# Antibody variants against a Micromonospora DUF1508 domain-containing protein

Target, a DUF1508 domain-containing protein from Micromonospora: MTVQRSGGLAGVTQEIVVESDGRWRYRVSRGRDAGTAKTGRLNAAQLKRLHLLLGDPSFGSAFYPRSCADGFHYSLRTGQRRVEWDDCGRGNPAEVVRAIVALLTDVTAF

Starting antibody Fv, numbered sequentially along each chain: VH: EVQLVESGGGLVQPGGSLRLSCAASGYTFSSYRIHWVRQAPGKGLEWVGYNTPRNDYTNYNEKFKGRFTISSDKSKNTAYLQMNSLRAEDTAVYYCSRINSKGTSVYWGQGTLVTVSS VL: DIQMTQSPSSLSASVGDRVTITCRASQAIVLFLAWYQQKPGKAPKLLIYSADYLATGVPSRFSGSGSGTDFTLTISSLQPEDFATYYCQELLNYPWTFGQGTKVEIK

Folding the sequences together gives this model.
């Protein structure tokens, strides 16, 4: 699965790729510069939690229209499912999507 | 050219109310958030919050939530900061600000002074 | 909330001096940091974005460095127009927070 966040004043794109076995790759880039890269691995409990969230019935593809040009833009992709939203929108994304991003923020370099 | 012009500052007594305006021009108003930032005399900068004109979503610094209301009117290309229950510590220059879509520049108004004094 | 701590709060310097101002975040902010210059009676002016990218029209004597929690603004050779107050700002989490400022004064 891949989660990407971009935009804001800093012009920075953060990307986390998590493999099915829990290995992850984190990359920060900005404009034309390749940035910092980090790698790691989810432990068994973290991977189980991630799979539980990815299997939640409320998790489905969604595209929220952009509400502003200058906010953070998020993209989550896993298999054929894709969710896109920004931080200046109202009532998005679904709670399970927020939980996935929160988990990755807590346990990876994302 | 992008321009932001604040107005509505002045002298007000504690407990009073005041509405500031930020008139915007030179860009598509509904496409960008308007941020409010204040600066007490001789002090640093403090982020107040923003409004998203397209959907009227507003995010506040929790310090001001309940007393301040940020809004906009797309038909007038104007953002507003409504300040209620004003206190002496709210005395500051109030700026509105907009970030470009690439994040590489920030536009500021000239500021409007609010003085809260008995 | 992220707290931004600048050091020093003020400094005195002469034209031609190398000036270094630091900013520390209470938690990692990656590269989501900007530096501003502000002169009395004026709005802040963006100098540096993304920790070390120079904003349009800013002289090359200004530079930024750092990532994570520790960031630095450097003026390689101070000019008369550089006497001002400087602020860092984090742009990762709301509320966005500024450092308390560093006043650069003529010696």
């Amino acid at each position: 699965m891949t989660v990407q966040r971009s935009g804001g004043l800093a012009g920075v794109t953060q990307e986390i790729v998590v493999e099915s076995d829990g290995r992850w790759r984190y990359r920060v880039s900005r404009g034309r510069d390749a940035g910092t890269a980090k790698t790691g691995r989810l432990n068994a409990a973290q991977l189980k939690r991630l799979h539980l969230l990815l299997g939640d019935p409320s998790f489905g593809s969604a595209f929220y229209p952009r509400s502003c040009a200058d906010g953070f833009h998020y993209s989550l992709r896993t298999g054929q499912r894709r969710v896109e939203w920004d931080d200046c929108g109202r009532g998005n994304p679904a709670e399970v999507v927020r939980a996935i991003v929160a988990l990755l923020t807590d346990v990876t370099a994302f | 050219e992008v321009q932001l012009v604040e107005s509505g500052g002045g002298l007000v007594q504690p407990g009073g109310s005041l509405r500031l305006s930020c008139a915007a021009s030179g860009y598509t108003f509904s496409s960008y958030r308007i941020h409010w930032v204040r600066q007490a005399p001789g002090k640093g900068l403090e982020w107040v919050g923003y409004n998203t004109p397209r959907n009227d979503y507003t995010n506040y610094n929790e310090k001001f939530k309940g007393r301040f209301t940020i809004s906009s009117d797309k038909s007038k290309n104007t953002a507003y900061l409504q300040m209620n229950s004003l206190r002496a510590e709210d005395t500051a220059v109030y700026y509105c600000s907009r970030i470009n879509s690439k994040g590489t520049s920030v536009y500021w108004g000239q500021g409007t002074l609010v003085t809260v004094s008995s | 909330d992220i707290q931004m701590t600048q050091s020093p709060s003020s400094l005195s310097a002469s034209v031609g001096d190398r000036v270094t101002i630091t900013c520390r975040a209470s938690q990692a902010i990656v590269l989501f940091l900007a530096w501003y210059q502000q002169k009395p009676g004026k709005a802040p002016k963006l100098l540096i974005y993304s920790a070390d990218y120079l904003a349009t029209g800013v002289p090359s004597r200004f530079s930024g460095s750092g990532s994570g929690t520790d960031f630095t603004l450097t003026i390689s050779s101070l000019q008369p127009e550089d006497f001002a107050t400087y602020y860092c700002q984090e742009l990762l989490n709301y509320p966005w927070t500024f450092g308390q400022g560093t006043k650069v004064e003529i010696k």

All structures and binding effects here are computed estimates, untested by experiment.

## 1. What does light Leu92Asn do in CDR-L3?

Predicted binding is stronger, and this variant becomes the current lead. Leucine only grazes target Arg5 and Phe72, whereas asparagine hydrogen-bonds to Arg5 through both backbone and side chain. Giving the arginine a polar partner probably outweighs a bond lost between light Ser50 and the target Ala10 backbone.

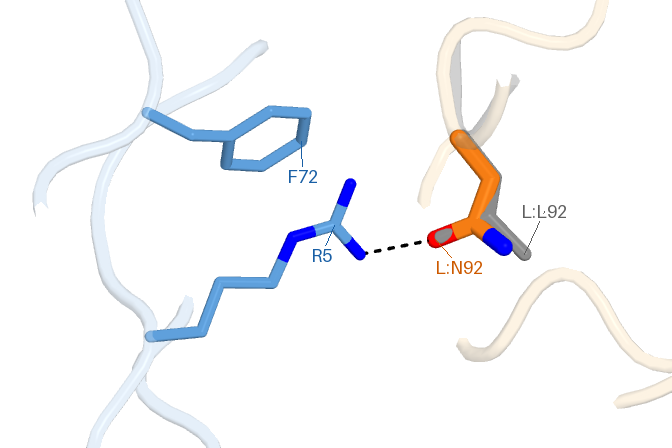
Light Leu92Asn beside target Arg5 and Phe72, with the old side chain gray, the new one orange and target residues blue. Only one of the repeated predictions is pictured each time, with dashes for its possible hydrogen bonds; the text follows the consensus of the predictions, so the two can differ.

## 2. How does light Ser50Tyr fare in CDR-L2?

The modelled interaction gets much weaker, so serine stays. Tyrosine reaches target Leu9, Val12 and the Gly7 backbone, but gives up serine's packing on Ala10 and side-chain hydrogen bond to Arg30. The site seems to suit a small polar residue.

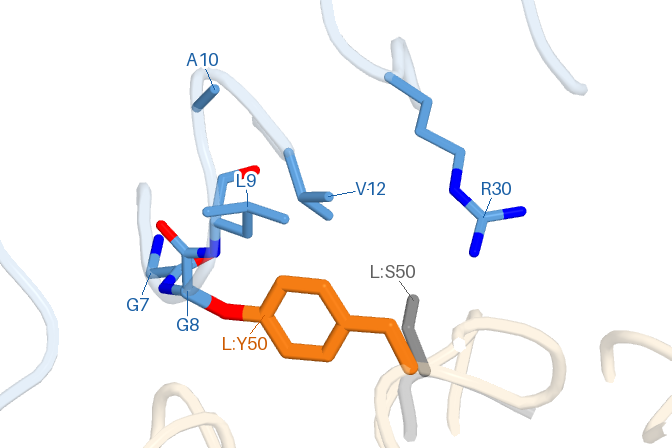
Light Ser50Tyr with target Gly7 to Ala10, Val12 and Arg30.

## 3. What follows from heavy Gly103Lys, light Phe32Trp and light Tyr53Phe?

The predicted effect is strongly negative, and none is kept. Lysine in CDR-H3 finds no lasting contact, while tryptophan in CDR-L1 adds packing on target Gly7. Without its hydroxyl, light residue 53 loses hydrogen bonds to target Arg30 and Asp33, and light Ser50 also loses its side-chain bond to Arg30. These losses may matter, though no change is tested alone.

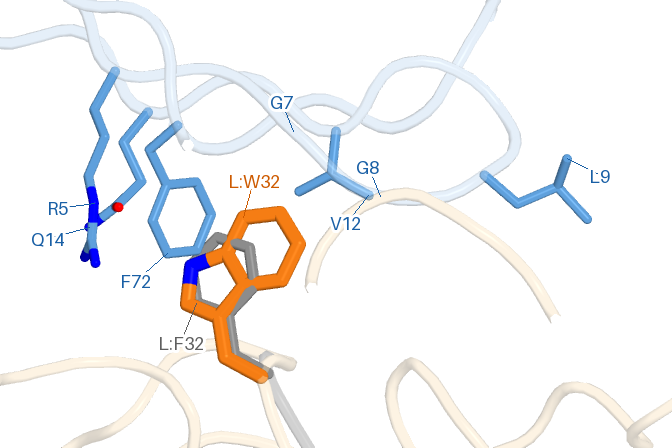
Light Phe32Trp near target Gly7, Val12 and Phe72.

## 4. How does light Phe32Ile compare with the current lead?

The modelled interface deteriorates, and phenylalanine remains. Isoleucine still rests against target Val12 and Phe72 and adds Ala10, but heavy Ser101 and light Leu31 lose packing. The contacts offer no clear cause; a flat ring may fit better than a branched side chain.

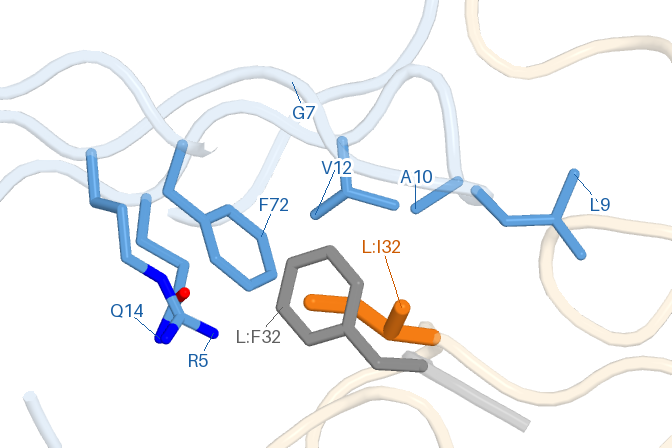
Light Phe32Ile near target Ala10, Val12 and Phe72.

## 5. What happens with heavy Tyr57Gln, heavy Lys102Ile and light Val30Leu?

Predicted binding is far weaker, and the variant is dropped. In the current lead, heavy Tyr57 lies against target Cys88 and Arg90, heavy Lys102 shares a backbone hydrogen bond with Ala10, and light Val30 touches Gln14 and Val28. The variant has no reliable modelled placement, leaving the cause unknown.

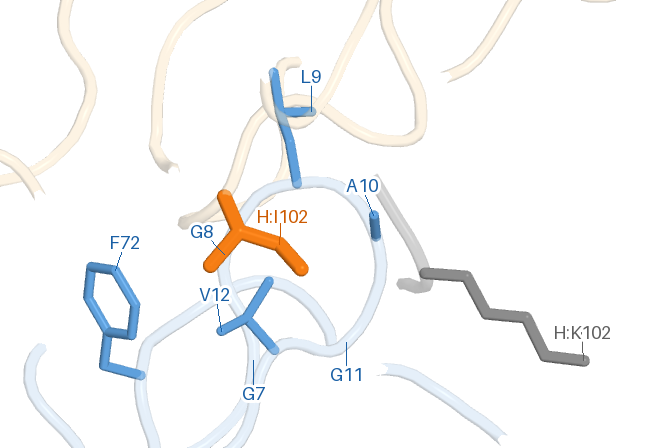
Heavy Lys102Ile, overlaid on the earlier pose, near target Leu9 and Ala10.

## 6. What is the effect of light Phe32His with light Tyr94Phe?

The modelled interface improves, and both enter the current lead. Histidine preserves ring packing on target Val12 and Phe72, and its polar ring adds a hydrogen bond to Gln14. In CDR-L3, phenylalanine forfeits tyrosine's bond to target Asp87 and scarcely touches it. The histidine bond is a plausible benefit, but the result belongs to the pair.

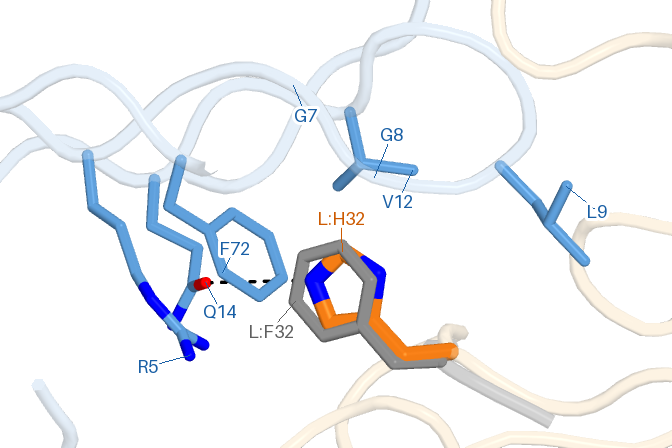
Light Phe32His near target Val12, Gln14 and Phe72.

## 7. How do heavy Asp56Phe, heavy Val106Leu and light Leu31Asn combine?

The predicted effect is sharply negative, so all are discarded. Beforehand, the heavy Asp56 backbone bonds to target Arg90, heavy Val106 brushes Leu9, and light Leu31 leans on Arg30. Afterwards the binding arrangement is too uncertain to show what replaces these contacts.

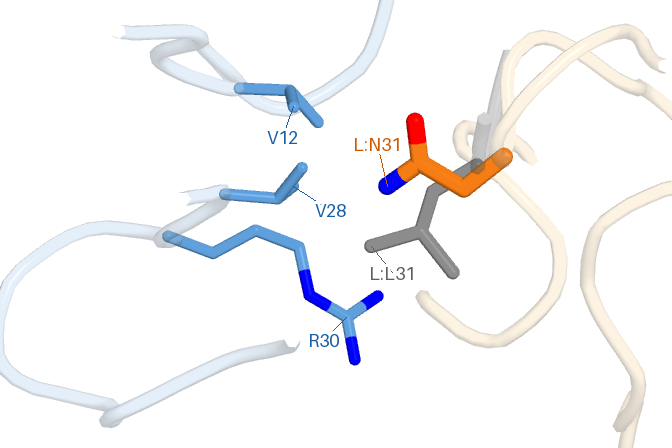
Light Leu31Asn, overlaid on the earlier pose, with target Val12, Val28 and Arg30.

## 8. What do heavy Arg54Lys and Asp56Gly do in CDR-H2?

Predicted binding is about the same, and the current lead stands. Lysine retains the positive charge and the packing on target Ser67, adding a hydrogen bond to the Arg66 backbone. Glycine keeps the bond to target Arg90, which comes from the backbone and needs no side chain.

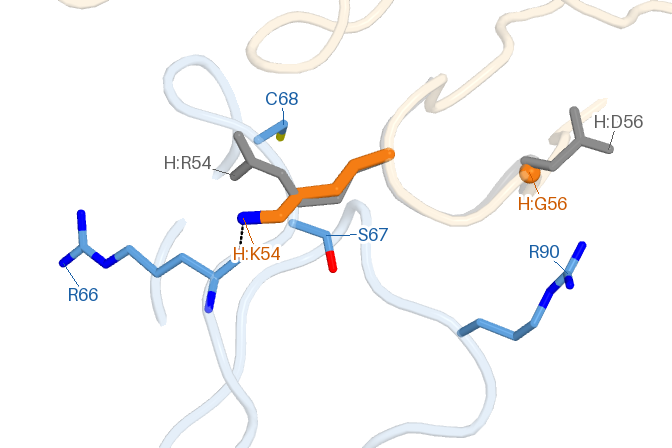
Heavy Arg54Lys and Asp56Gly beside target Arg66, Ser67 and Arg90.

## 9. What comes of heavy Thr52Asn, heavy Asn55Gly and light His32Phe?

The modelled interaction gets weaker, and the variant is set aside. The new heavy Asn52 bonds to target Ser67 and Cys88, but glycine loses the hydrogen bonds that heavy Asn55 makes to Ser67, Cys88 and Arg90. Phenylalanine also loses the bond to target Gln14. The gains apparently fail to cover these losses.

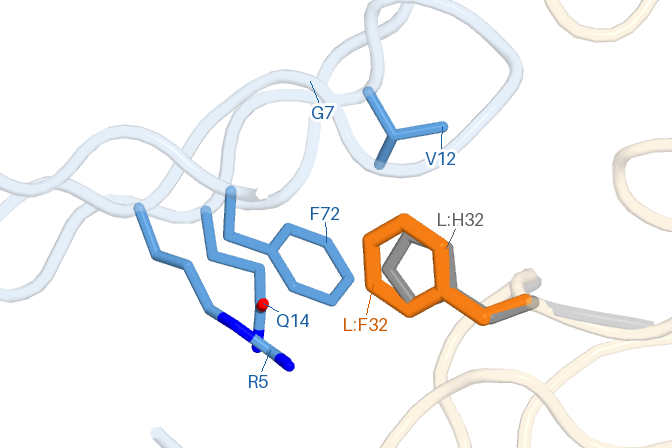
Light His32Phe near target Val12, Gln14 and Phe72.

## 10. How does a variant with heavy Tyr50Arg, heavy Arg54Leu and light Tyr53Val fare?

The modelled interface deteriorates greatly, and nothing carries forward. Arginine in CDR-H2 forms a salt bridge with target Asp87, leucine trades Ser67 for Arg90, and valine loses the bond to Asp33 and most contact with Arg30. The antibody also shifts, costing heavy Ser31 and Tyr32 their hold on target Ala69 and Asp70. An attractive charge pair seems unable to offset the wider disruption.

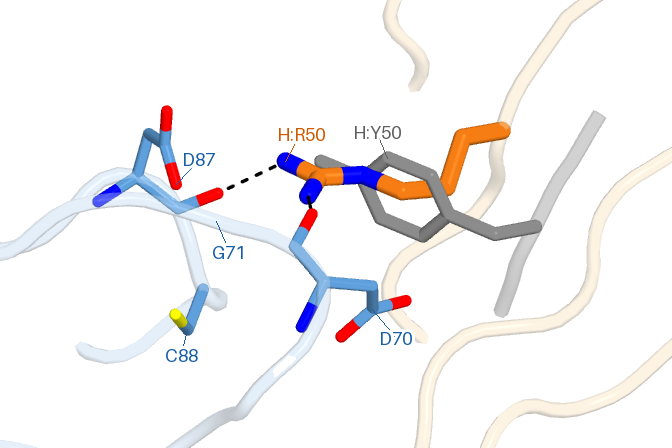
Heavy Tyr50Arg near target Asp70 and Asp87.

## 11. What does light Asp52Trp do in CDR-L2?

Predicted binding is weaker, so aspartate is retained. Its negative charge pairs with target Arg30, whereas neutral tryptophan makes no consistent contact. Light Leu31 and Tyr49 lose packing too, suggesting that the salt bridge helps seat this region.

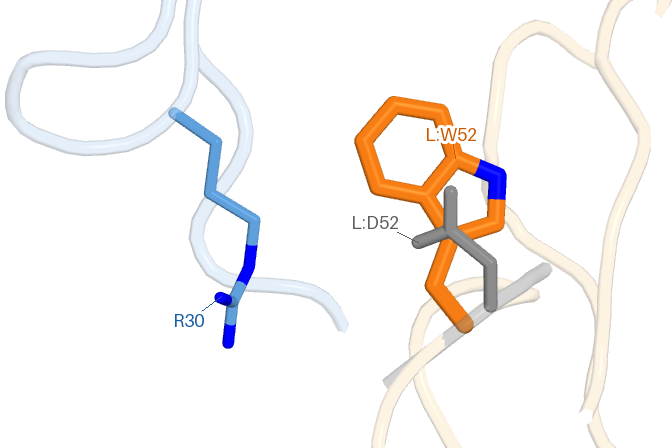
Light Asp52Trp beside target Arg30.

## 12. What results from heavy Arg54Glu, light Leu31Lys and light His32Phe?

The modelled interaction gets far weaker, leaving the current lead in place. Glutamate still touches target Ser67, and phenylalanine packs against Gln14 without hydrogen-bonding to it. Lysine replaces leucine's packing with a positive charge near target Arg30. Repulsion is a likely contributor, though it is not isolated.

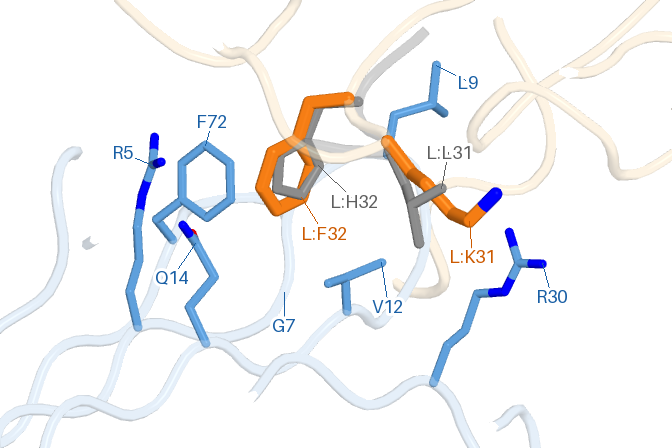
Light His32Phe and Leu31Lys near target Val12, Gln14, Arg30 and Phe72.

## 13. How does heavy Arg33Asn fare in CDR-H1?

The predicted effect is strongly negative, and arginine stays. It forms salt bridges with target Asp70 and Asp87 and hydrogen-bonds to the Asp70 backbone. Short, neutral asparagine merely rests against Cys68 and Asp70, probably leaving the acidic pair poorly satisfied.

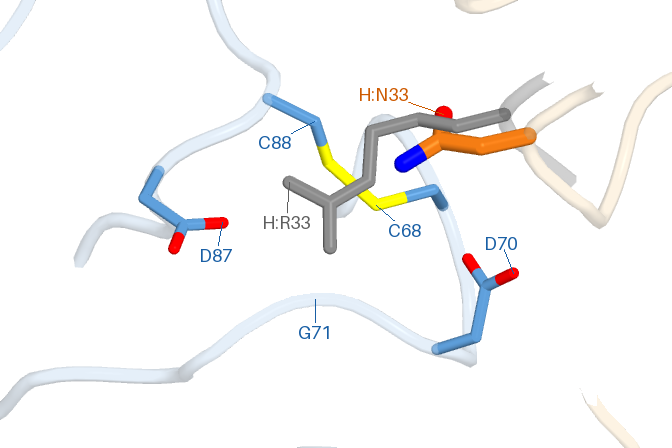
Heavy Arg33Asn near target Cys68, Asp70 and Asp87.

## 14. What about heavy Arg33Ile?

Predicted binding is much weaker, and the change is rejected. No dependable arrangement emerges, so the new contacts are unknown. Isoleucine has neither charge nor side-chain hydrogen-bond donors, which would make it a poor partner for the target's aspartates.

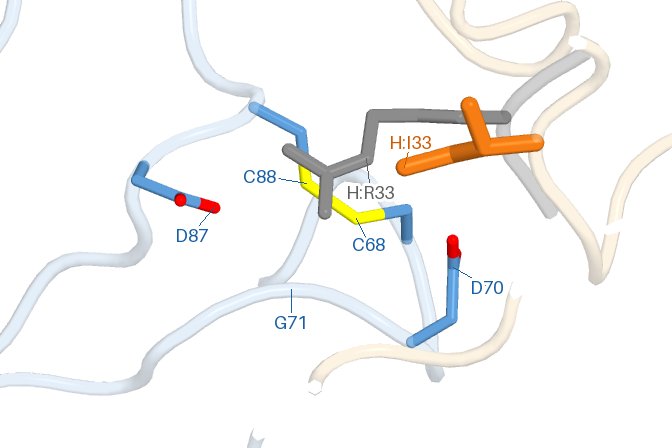
Heavy Arg33Ile, overlaid on the earlier pose, near target Asp70 and Asp87.

## 15. What do heavy Ser101Asn, Thr104Asn and Ser105Lys do in CDR-H3?

The modelled interaction gets stronger, and all three join the current lead. Where serine packs on target Ala69, heavy Asn101 bonds to its backbone and packs on Asp70. Heavy Asn104 and Lys105 only skim target Leu9. The new bond may help, but the changes cannot be separated. The gain comes even though light His32 loses its bond to target Gln14.

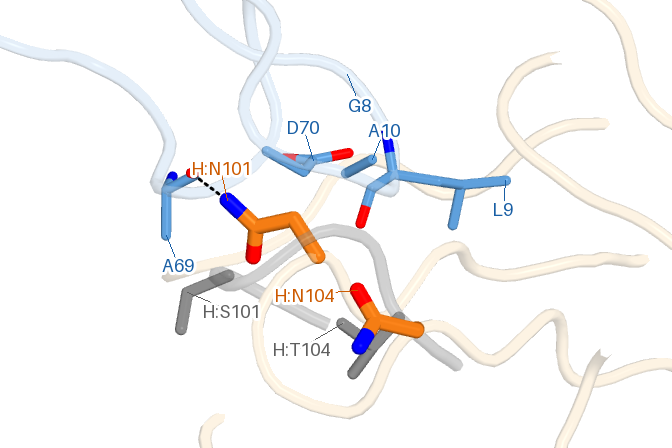
Heavy Ser101Asn and Thr104Asn near target Leu9, Ala69 and Asp70.

## 16. What follows from heavy Ser31Val, Arg33Lys and Arg54Asp?

The modelled interface deteriorates, so these are left out. Valine keeps the backbone bond to target Ala69. Aspartate gains a salt bridge with target Arg90, while CDR-H2 loses contacts with Ser67. Lysine pairs with target Asp87 but loses the Asp70 salt bridge, suggesting that arginine's broader charged group spans the two better.

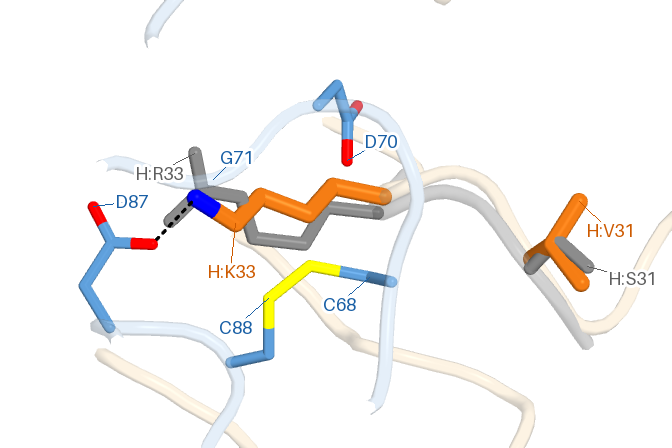
Heavy Arg33Lys and Ser31Val near target Cys68, Asp70 and Asp87.

## 17. What is the effect of heavy Gly103Glu in CDR-H3?

The predicted effect is positive, and the change is kept. Neither residue holds a stable target contact. Nearby, heavy Asn101 gains packing on target Gly8 and heavy Asn104 bonds to the Ala10 backbone, while light Tyr53 loses a bond to Arg30. Glutamate may act indirectly, by favoring a better loop shape than flexible glycine does.

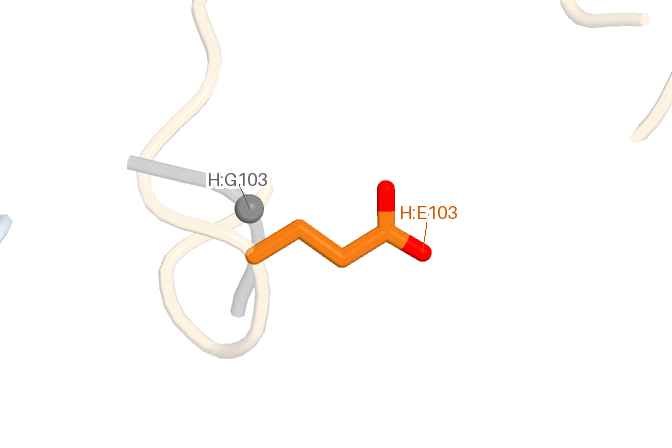
Heavy Gly103Glu, with no target residue close enough to be drawn.

## What does this target want from a binder?

Variant 17 is the best overall, with far stronger predicted binding than the start and a confidently modelled interface. It carries heavy Ser101Asn, Gly103Glu, Thr104Asn and Ser105Lys, plus light Phe32His, Leu92Asn and Tyr94Phe.

Its sequence: VH: EVQLVESGGGLVQPGGSLRLSCAASGYTFSSYRIHWVRQAPGKGLEWVGYNTPRNDYTNYNEKFKGRFTISSDKSKNTAYLQMNSLRAEDTAVYYCSRINNKENKVYWGQGTLVTVSS VL: DIQMTQSPSSLSASVGDRVTITCRASQAIVLHLAWYQQKPGKAPKLLIYSADYLATGVPSRFSGSGSGTDFTLTISSLQPEDFATYYCQELNNFPWTFGQGTKVEIK

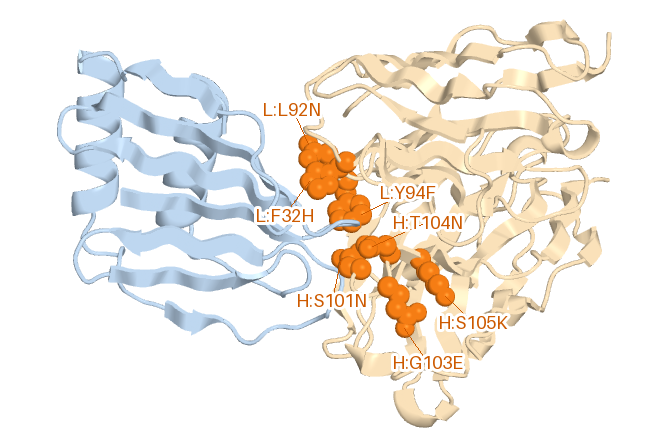
The final complex, with the target pale blue, the binder pale orange and side chains that differ from the start as orange spheres.

On the heavy chain, the predictions favor Arg33 between target Asp70 and Asp87, and polar side chains such as Asn55 along the loops bearing target Ser67 and Cys88. In CDR-H3 they favor asparagines that can reach the target backbone, together with an indirectly acting Glu103.

On the light chain, they favor polar Asn92 at target Arg5 and a modest ring at position 32 against Val12 and Phe72. Around target Arg30, they favor small Ser50 and acidic Asp52, with weaker evidence for nonpolar Leu31 and the hydroxyl of Tyr53.

The predictions argue against neutralizing heavy Arg33, putting bulky aromatics at light 50 or 52 and, less certainly, placing positive charge beside target Arg30. New contacts often bring no predicted gain when existing salt bridges or hydrogen bonds are lost.